The target is a tetratricopeptide repeat-containing protein from Pseudomonadota.

Target sequence: MKATTEILQLLSEVGYMACFKGDSVRSQAIMEGVDAIAREQSSIKMGVAVAKMYAGDMDGAISIFRDQVLAKEPDHMSAKCFLGIALNLSGEADEARTLFEEVSLRGNSDEKGIADFYLSK

Starting nanobody, numbered sequentially along the chain: QVQLVESGGGLVQSGDSLRLSCTASGRSLSNFDLGWYRQAPGKRRELVADITRDGSPEYADSVKGRFTISRDNTKDTVYLQMNSLKPEDTAVYYCNAFDRAAFLAYWGKGTQVTVSS

A model of the two together, with the target as the first chain:
Amino acid sequence: MKATTEILQLLSEVGYMACFKGDSVRSQAIMEGVDAIAREQSSIKMGVAVAKMYAGDMDGAISIFRDQVLAKEPDHMSAKCFLGIALNLSGEADEARTLFEEVSLRGNSDEKGIADFYLSK
Amino acid sequence: QVQLVESGGGLVQSGDSLRLSCTASGRSLSNFDLGWYRQAPGKRRELVADITRDGSPEYADSVKGRFTISRDNTKDTVYLQMNSLKPEDTAVYYCNAFDRAAFLAYWGKGTQVTVSS
Repeated sequence: MKATTEILQLLSEVGYMACFKGDSVRSQAIMEGVDAIAREQSSIKMGVAVAKMYAGDMDGAISIFRDQVLAKEPDHMSAKCFLGIALNLSGEADEARTLFEEVSLRGNSDEKGIADFYLSK
Repeated sequence: QVQLVESGGGLVQSGDSLRLSCTASGRSLSNFDLGWYRQAPGKRRELVADITRDGSPEYADSVKGRFTISRDNTKDTVYLQMNSLKPEDTAVYYCNAFDRAAFLAYWGKGTQVTVSS
């Protein structure tokens, strides 16, 4: 309970700040977006998946991004971005590169910046 | 949020030296891995040099021995000393800051370096 709450708190700060790069205004925009059922559900699942990445459980994170977030929202660029990171850390570089190439073309400016970094290594 | 501004680019002749600087605002760079990347026309952006938050540098093979990356965390600045420049070094050079804990990367807008023969 306490560790789960702290992880979700940390992930809200990291995941949404990572995606939108913000101050208090972007934090509020993320909270307002949570009222959409699909975005709210995806936001929770994104948070759990990123927490698993921090804990070193890349397989668990990959499963959530693929089977829960992207299965419902195939064009979720943040999920593709983080899935690429998790796959890269797991040694699946070819699949990760394919995802980053898509994010570099279709993501928002923050997502593109992350993808371009990984594509440039 | 981090904003990065590069400076020091320009037109030089083969064999010359240039020093690039990149200064951050918004957040301290002390916890970031920092780097310089370059993009020549028609090519992908590629790593030139990076330096970990602990100060460990790494270089692309094409620049080893000629370029030196360094960081000054008290000024939130990363430097690239470029010696013995070649026409092949002509590119837009980009500063990058990578937050390993958040998996986020920040880019500057780039500075043009042109090396004439």

The structures and binding outcomes described here are all computed predictions, not measurements.

The first mutant carries F32Y and A101V. In the binder, F32 of CDR1 has no consistent target contact, and A101 of CDR3 only grazes target Y54. From what the model says, the pair likely has little effect on binding, and the starting design remains the baseline. V101 forms a backbone hydrogen bond with target Y54, and framework W107 gains contact with target D116, but these additions bring no clear benefit.

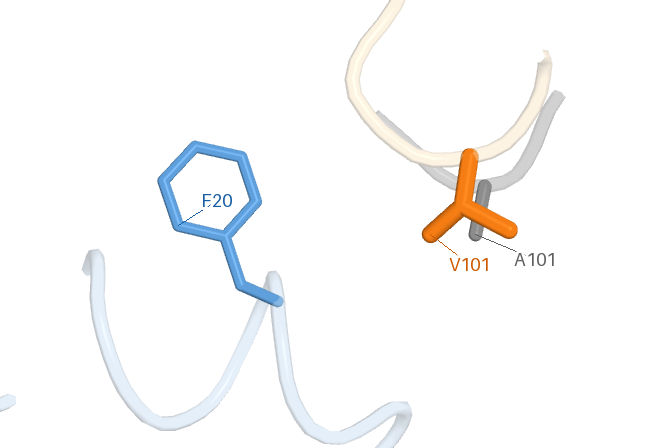
A101V near target F20, with the old side chain in gray, the new one in orange and the target in blue. Each close-up shows one of several predicted models, with close polar atoms joined by dashes; only those that persist from model to model count as bonds in the text.

The next mutant combines D50T, N96S and A105V. D50 in CDR2 forms a salt bridge with target K121, while N96 and A105 in CDR3 rest against target F117. Modeling suggests that these substitutions loosen binding relative to the baseline, and they are dropped. No reliable binding geometry emerges. Losing the charge pair or disturbing the fit around F117 could be responsible.

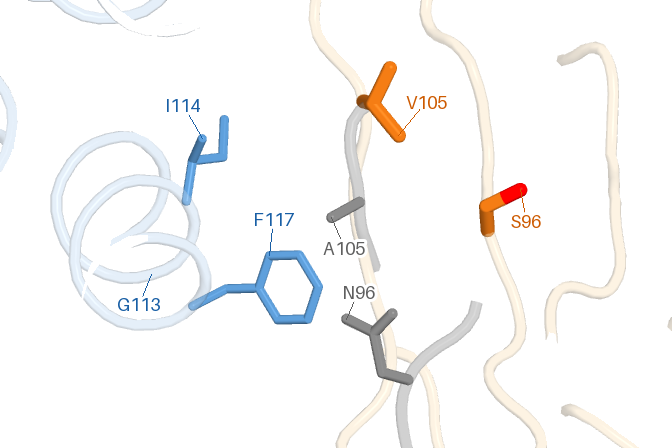
A105V and N96S beside target G113, I114 and F117.

D50Y, F98L and F103M alter the salt-bridging aspartate and two CDR3 rings. F98 lies against target F117 and Y118, and F103 against target M53, Y54, I85 and L89. The combination probably impairs predicted binding and is not kept. The model cannot place this mutant with confidence, so the missing charge and the missing rings both remain possible causes.

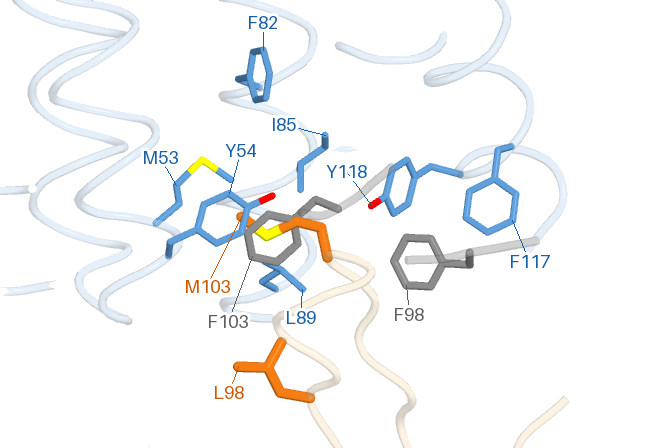
F103M and F98L among target M53, Y54, I85, L89, F117 and Y118.

A102Y and F103Y change adjacent CDR3 residues. A102 only brushes target Y54, while F103 occupies the hydrophobic helical patch around target I85 and L89. Provided both substitutions are present, the binder's hold is predicted to tighten greatly, and this mutant becomes the baseline. Y102 lies against target F20 and Y54, hydrogen-bonds to the F20 backbone and makes a backbone hydrogen bond with Y54. Y103 keeps target Y54, I85 and L89, loses M53 and adds a backbone hydrogen bond with Y118. Binder L104 also reaches target F82. The added aromatic surface and hydrogen bonds plausibly anchor the loop, although neither tyrosine can be credited alone.

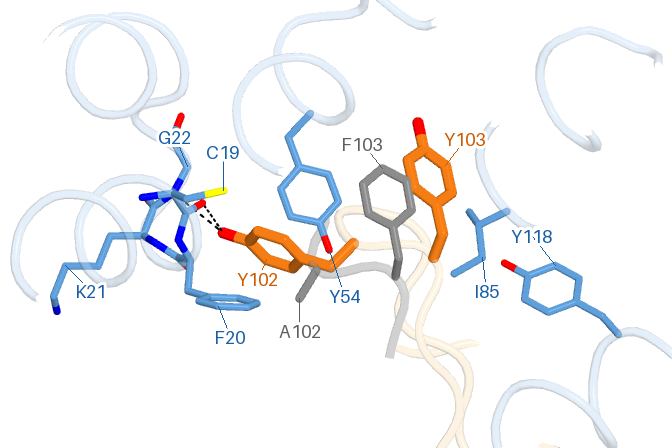
F103Y and A102Y with target F20, Y54, I85 and Y118.

F98P, Y102G and Y103I replace the ring on target F117 and Y118 and both tyrosines adjoining target Y54. According to the model, they likely diminish binding sharply, and the baseline stands. The mutant has no dependable placement. Removing three aromatic side chains presumably strips away packing surface, and proline and glycine may also reshape the loop.

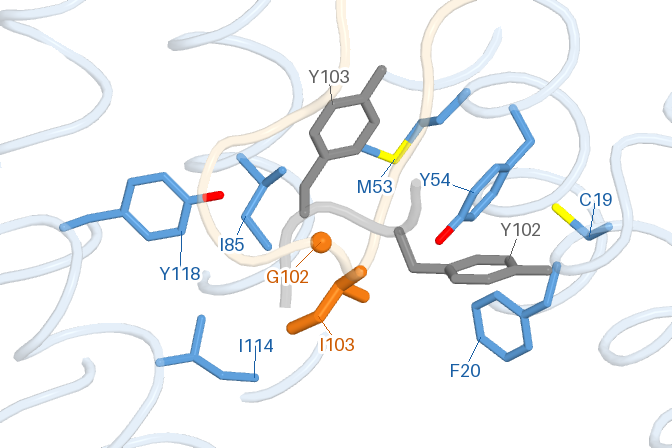
Y103I and Y102G with target F20, Y54, I85 and Y118.

F98L and A105E change two binder residues that share target F117, with F98 also touching Y118. Modeling suggests much looser binding than in the baseline, so neither is retained. The new contacts cannot be assigned. Glutamate may bring an unpaired charge onto a nonpolar surface, and leucine may match the target's rings less well than phenylalanine.

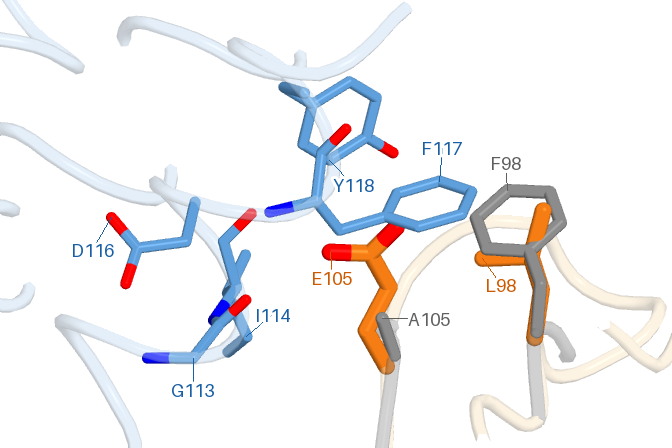
A105E and F98L, overlaid on the baseline pose, near target I114, D116, F117 and Y118.

Another mutant carries N31S, Y102G and Y103F. N31 in CDR1 has no stable target contact, Y102 touches target F20 and Y54, and Y103 covers target Y54, I85 and L89. The set probably impairs predicted binding severely and is discarded. No trustworthy complex results. Because the starting design docks with phenylalanine at 103, the likelier cause is glycine at 102, which removes packing and adds flexibility.

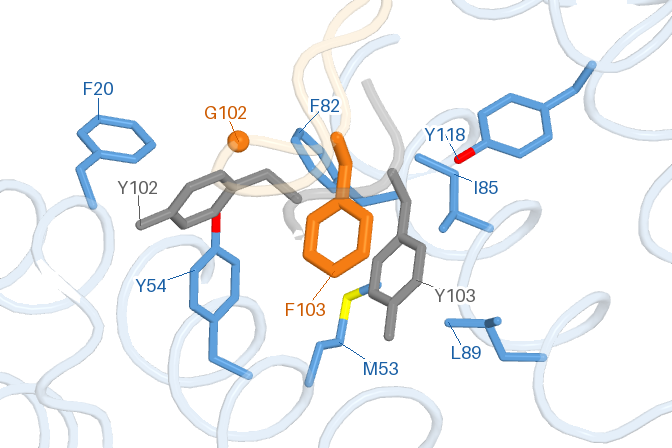
Y103F and Y102G with target F20, Y54, I85, L89 and Y118.

R53S, L104M and A105P span two binder loops. R53 in CDR2 makes no persistent contact, whereas L104 meets target F82 and I114, and A105 meets F117. With these substitutions present, the binder's hold is expected to tighten, and all three enter the baseline. M104 keeps the same partners, and P105 touches target I114 as well as F117. S53 makes no lasting contact, and binder Y102 no longer rests on target F20. Proline may stiffen the loop while adding nonpolar contact, but its contribution is not isolated.

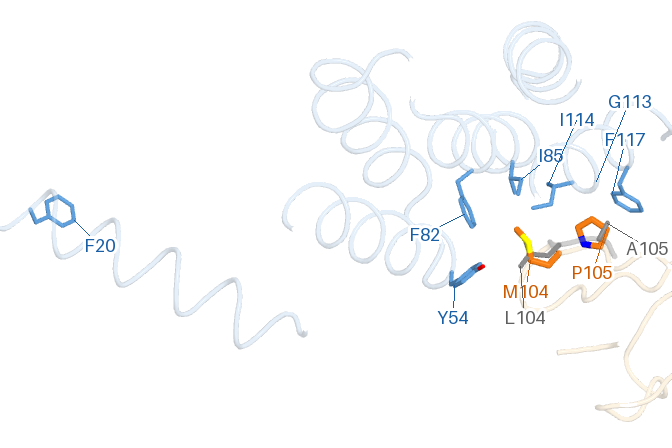
L104M and A105P with target F82, I114 and F117.

F98P, Y102F and Y103L act on the CDR3 rings. In this baseline, F98 touches target F117, Y102 touches Y54, and Y103 contacts Y54, I85, L89 and Y118. From what the model says, the combination likely diminishes binding greatly, and it is not adopted. The binder's placement is uncertain. Proline at 98 may distort the backbone, although the lost ring at 103 or hydroxyl at 102 could also matter.

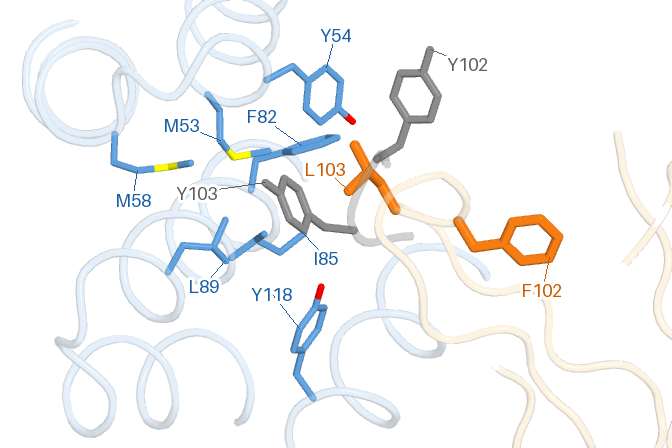
Y103L and Y102F, overlaid on the baseline pose, near target Y54, I85, L89 and Y118.

The next mutant combines F98Y, Y103F and P105L. F98 and P105 share target F117, P105 also meets I114, and Y103 sits on the I85 and L89 patch. The modeled complex suggests far looser binding than in the baseline, which is retained. Y98 adds packing and a hydrogen bond with target Y118, and L105 keeps the proline's partners. F103 gains target M53 and M58 but lacks the backbone hydrogen bond with Y118. Binder R44 meets target D116, while binder M104 loses F82 and I114. The loop may therefore shift at a cost that outweighs its new contacts.

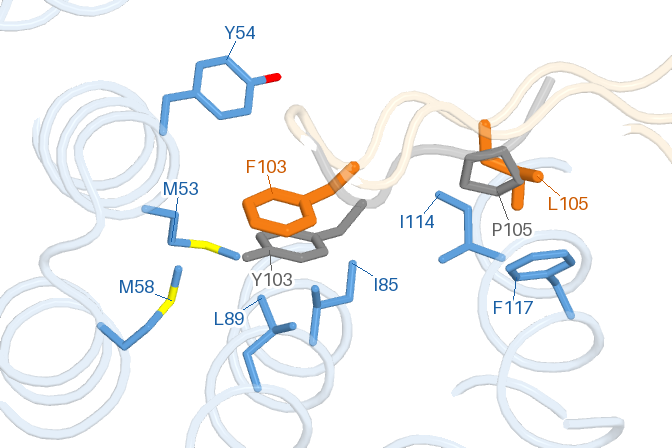
Y103F and P105L near target M53, M58, I85, I114 and F117, with the baseline binder overlaid on the mutant pose.

N96I and P105F both alter residues that lie against target F117, with P105 also touching I114. The pair probably impairs predicted binding substantially and is left out. The model finds no convincing arrangement. Phenylalanine may be too bulky beside this target helix, and branched isoleucine may fit poorly at the base of CDR3.

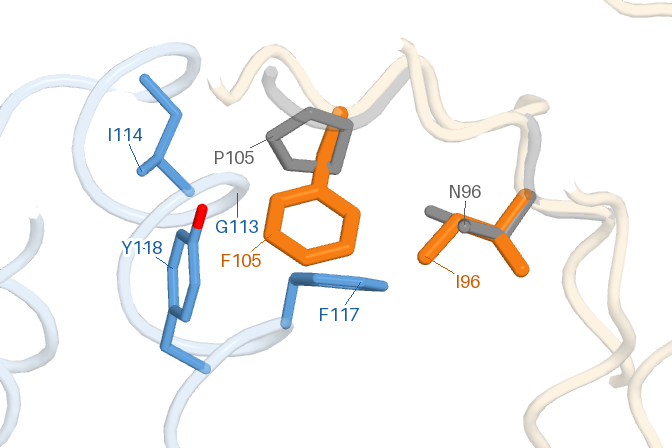
P105F and N96I, overlaid on the baseline pose, beside target G113, I114, F117 and Y118.

D50N and Y103V change the partner of target K121 and the ring on target Y54, I85 and L89. When both are present, the binder's hold is predicted to loosen, so the baseline is unchanged. Neutral N50 loses the salt bridge. V103 keeps target I85, L89 and the backbone hydrogen bond with Y118, but no longer reaches Y54. Either loss could explain the decline.

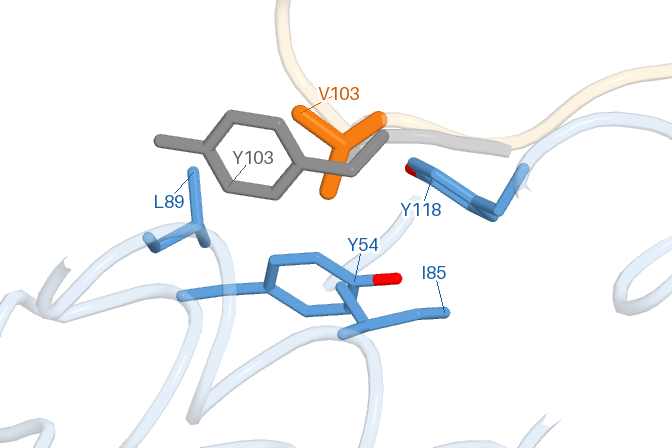
Y103V near target Y54, I85, L89 and Y118, with the baseline binder overlaid on the mutant pose.

F32Y in the binder's CDR1 accompanies D54Y and S56I in its CDR2. None of the original residues contacts the target consistently. The model indicates that the set likely enhances binding, and it is carried forward. The new residues make no steady contact either, so the contacts do not explain the gain.

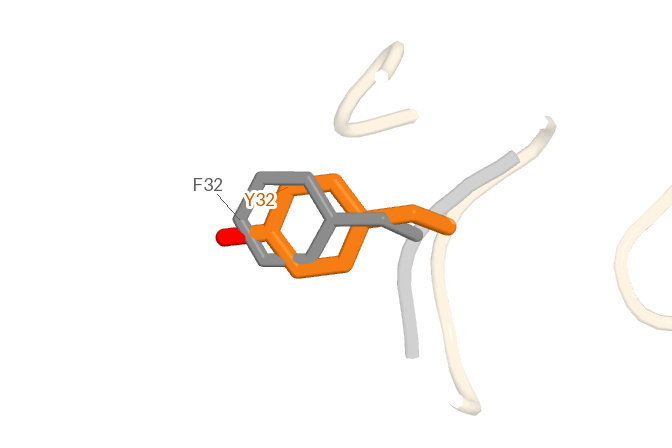
F32Y, with no target residue close enough to be drawn.

F98Y and M104I alter the ring on target F117 and the methionine on target F82 and I114. The modeled complex suggests that the pair loosens binding relative to the baseline, and it is dropped. Y98 adds a hydrogen bond to target Y118, but I104 keeps only F82, and binder R44 comes near the similarly charged target R97. Isoleucine, which branches next to the backbone, may span F82 and I114 less easily than leucine or methionine, though a cost from Y98 cannot be excluded.

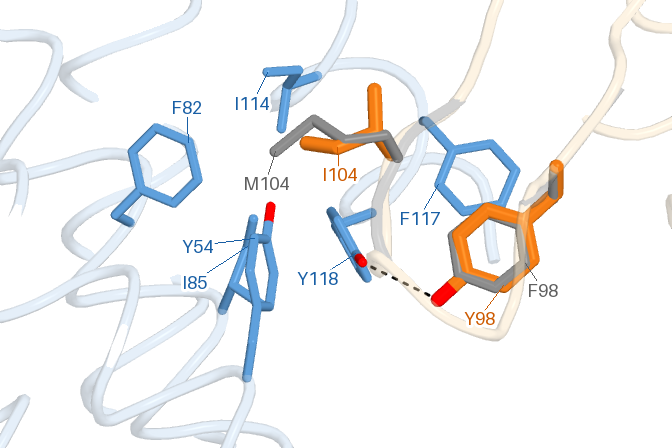
M104I and F98Y with target F82, I114, F117 and Y118.

Y102L, Y103F and P105A replace both tyrosines adjoining target Y54 and the proline on target I114 and F117. Together they probably impair predicted binding greatly, and none is kept. No reliable pose is available. Since F103 and A105 both occur in the starting design, the mutant may undo earlier gains, with leucine a poor stand-in for the ring at 102.

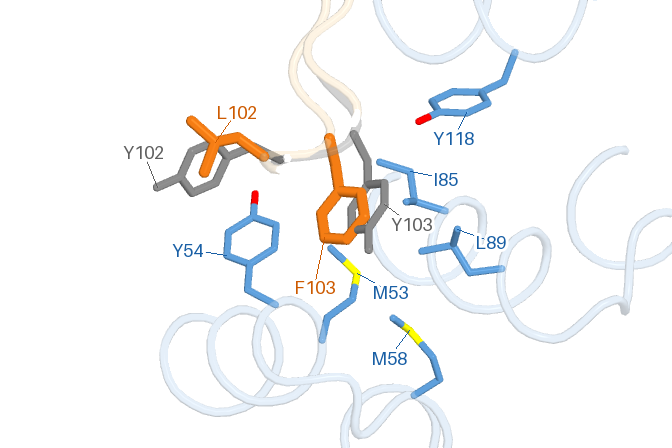
Y103F and Y102L, overlaid on the baseline pose, near target Y54, I85, L89 and Y118.

N96I, Y102R and M104W change the binder residues facing target F117, Y54, and the F82 and I114 pair, respectively. With all three present, the binder's hold is expected to loosen markedly, and the baseline stays. The contacts cannot be resolved. A new charge at 102, excess bulk at 104 and branching at 96 are all plausible causes.

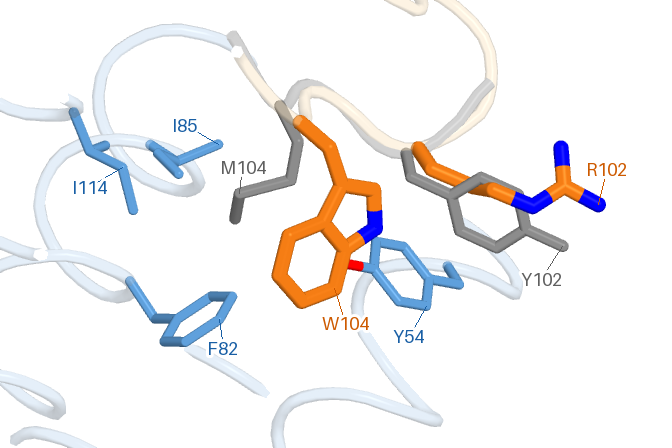
M104W and Y102R, overlaid on the baseline pose, near target Y54, F82, I85 and I114.

The best design overall carries F32Y, R53S, D54Y, S56I, A102Y, F103Y, L104M and A105P. Its interface is modeled with confidence, and it is predicted to bind far better than the starting nanobody.

Final sequence: QVQLVESGGGLVQSGDSLRLSCTASGRSLSNYDLGWYRQAPGKRRELVADITSYGIPEYADSVKGRFTISRDNTKDTVYLQMNSLKPEDTAVYYCNAFDRAYYMPYWGKGTQVTVSS

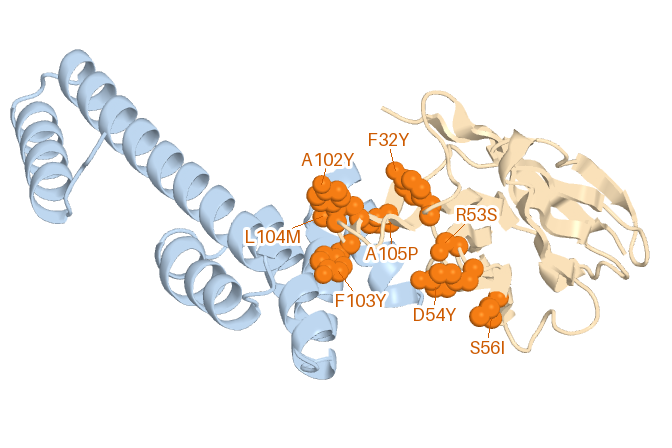
The final complex, with the target in pale blue, the binder in pale orange and the side chains that differ from the start as orange spheres.

Against this target, the predictions favor a CDR3 that covers the nonpolar helical surface and secures it with backbone hydrogen bonds. They prefer tyrosines at binder positions 102 and 103, which together cover target Y54, I85 and L89. They also favor methionine at 104, spanning target F82 and I114, alongside a compact residue such as proline at 105. Binder N96, F98 and P105 surround target F117 together with framework Y37 and W107, and an acidic residue at binder position 50 pairs with target K121. Binder Y32, Y54 and I56 are favored as a group, without an evident structural reason.

The predictions disfavor combinations that remove the CDR3 tyrosines, replace N96 or F98, neutralize D50, put isoleucine or tryptophan at 104, or put a bulky or charged side chain at 105. Each of these cautions comes from mutants with several substitutions. An extra hydrogen bond is not expected to be enough when the same mutant gives up the packing between binder position 104 and target I114.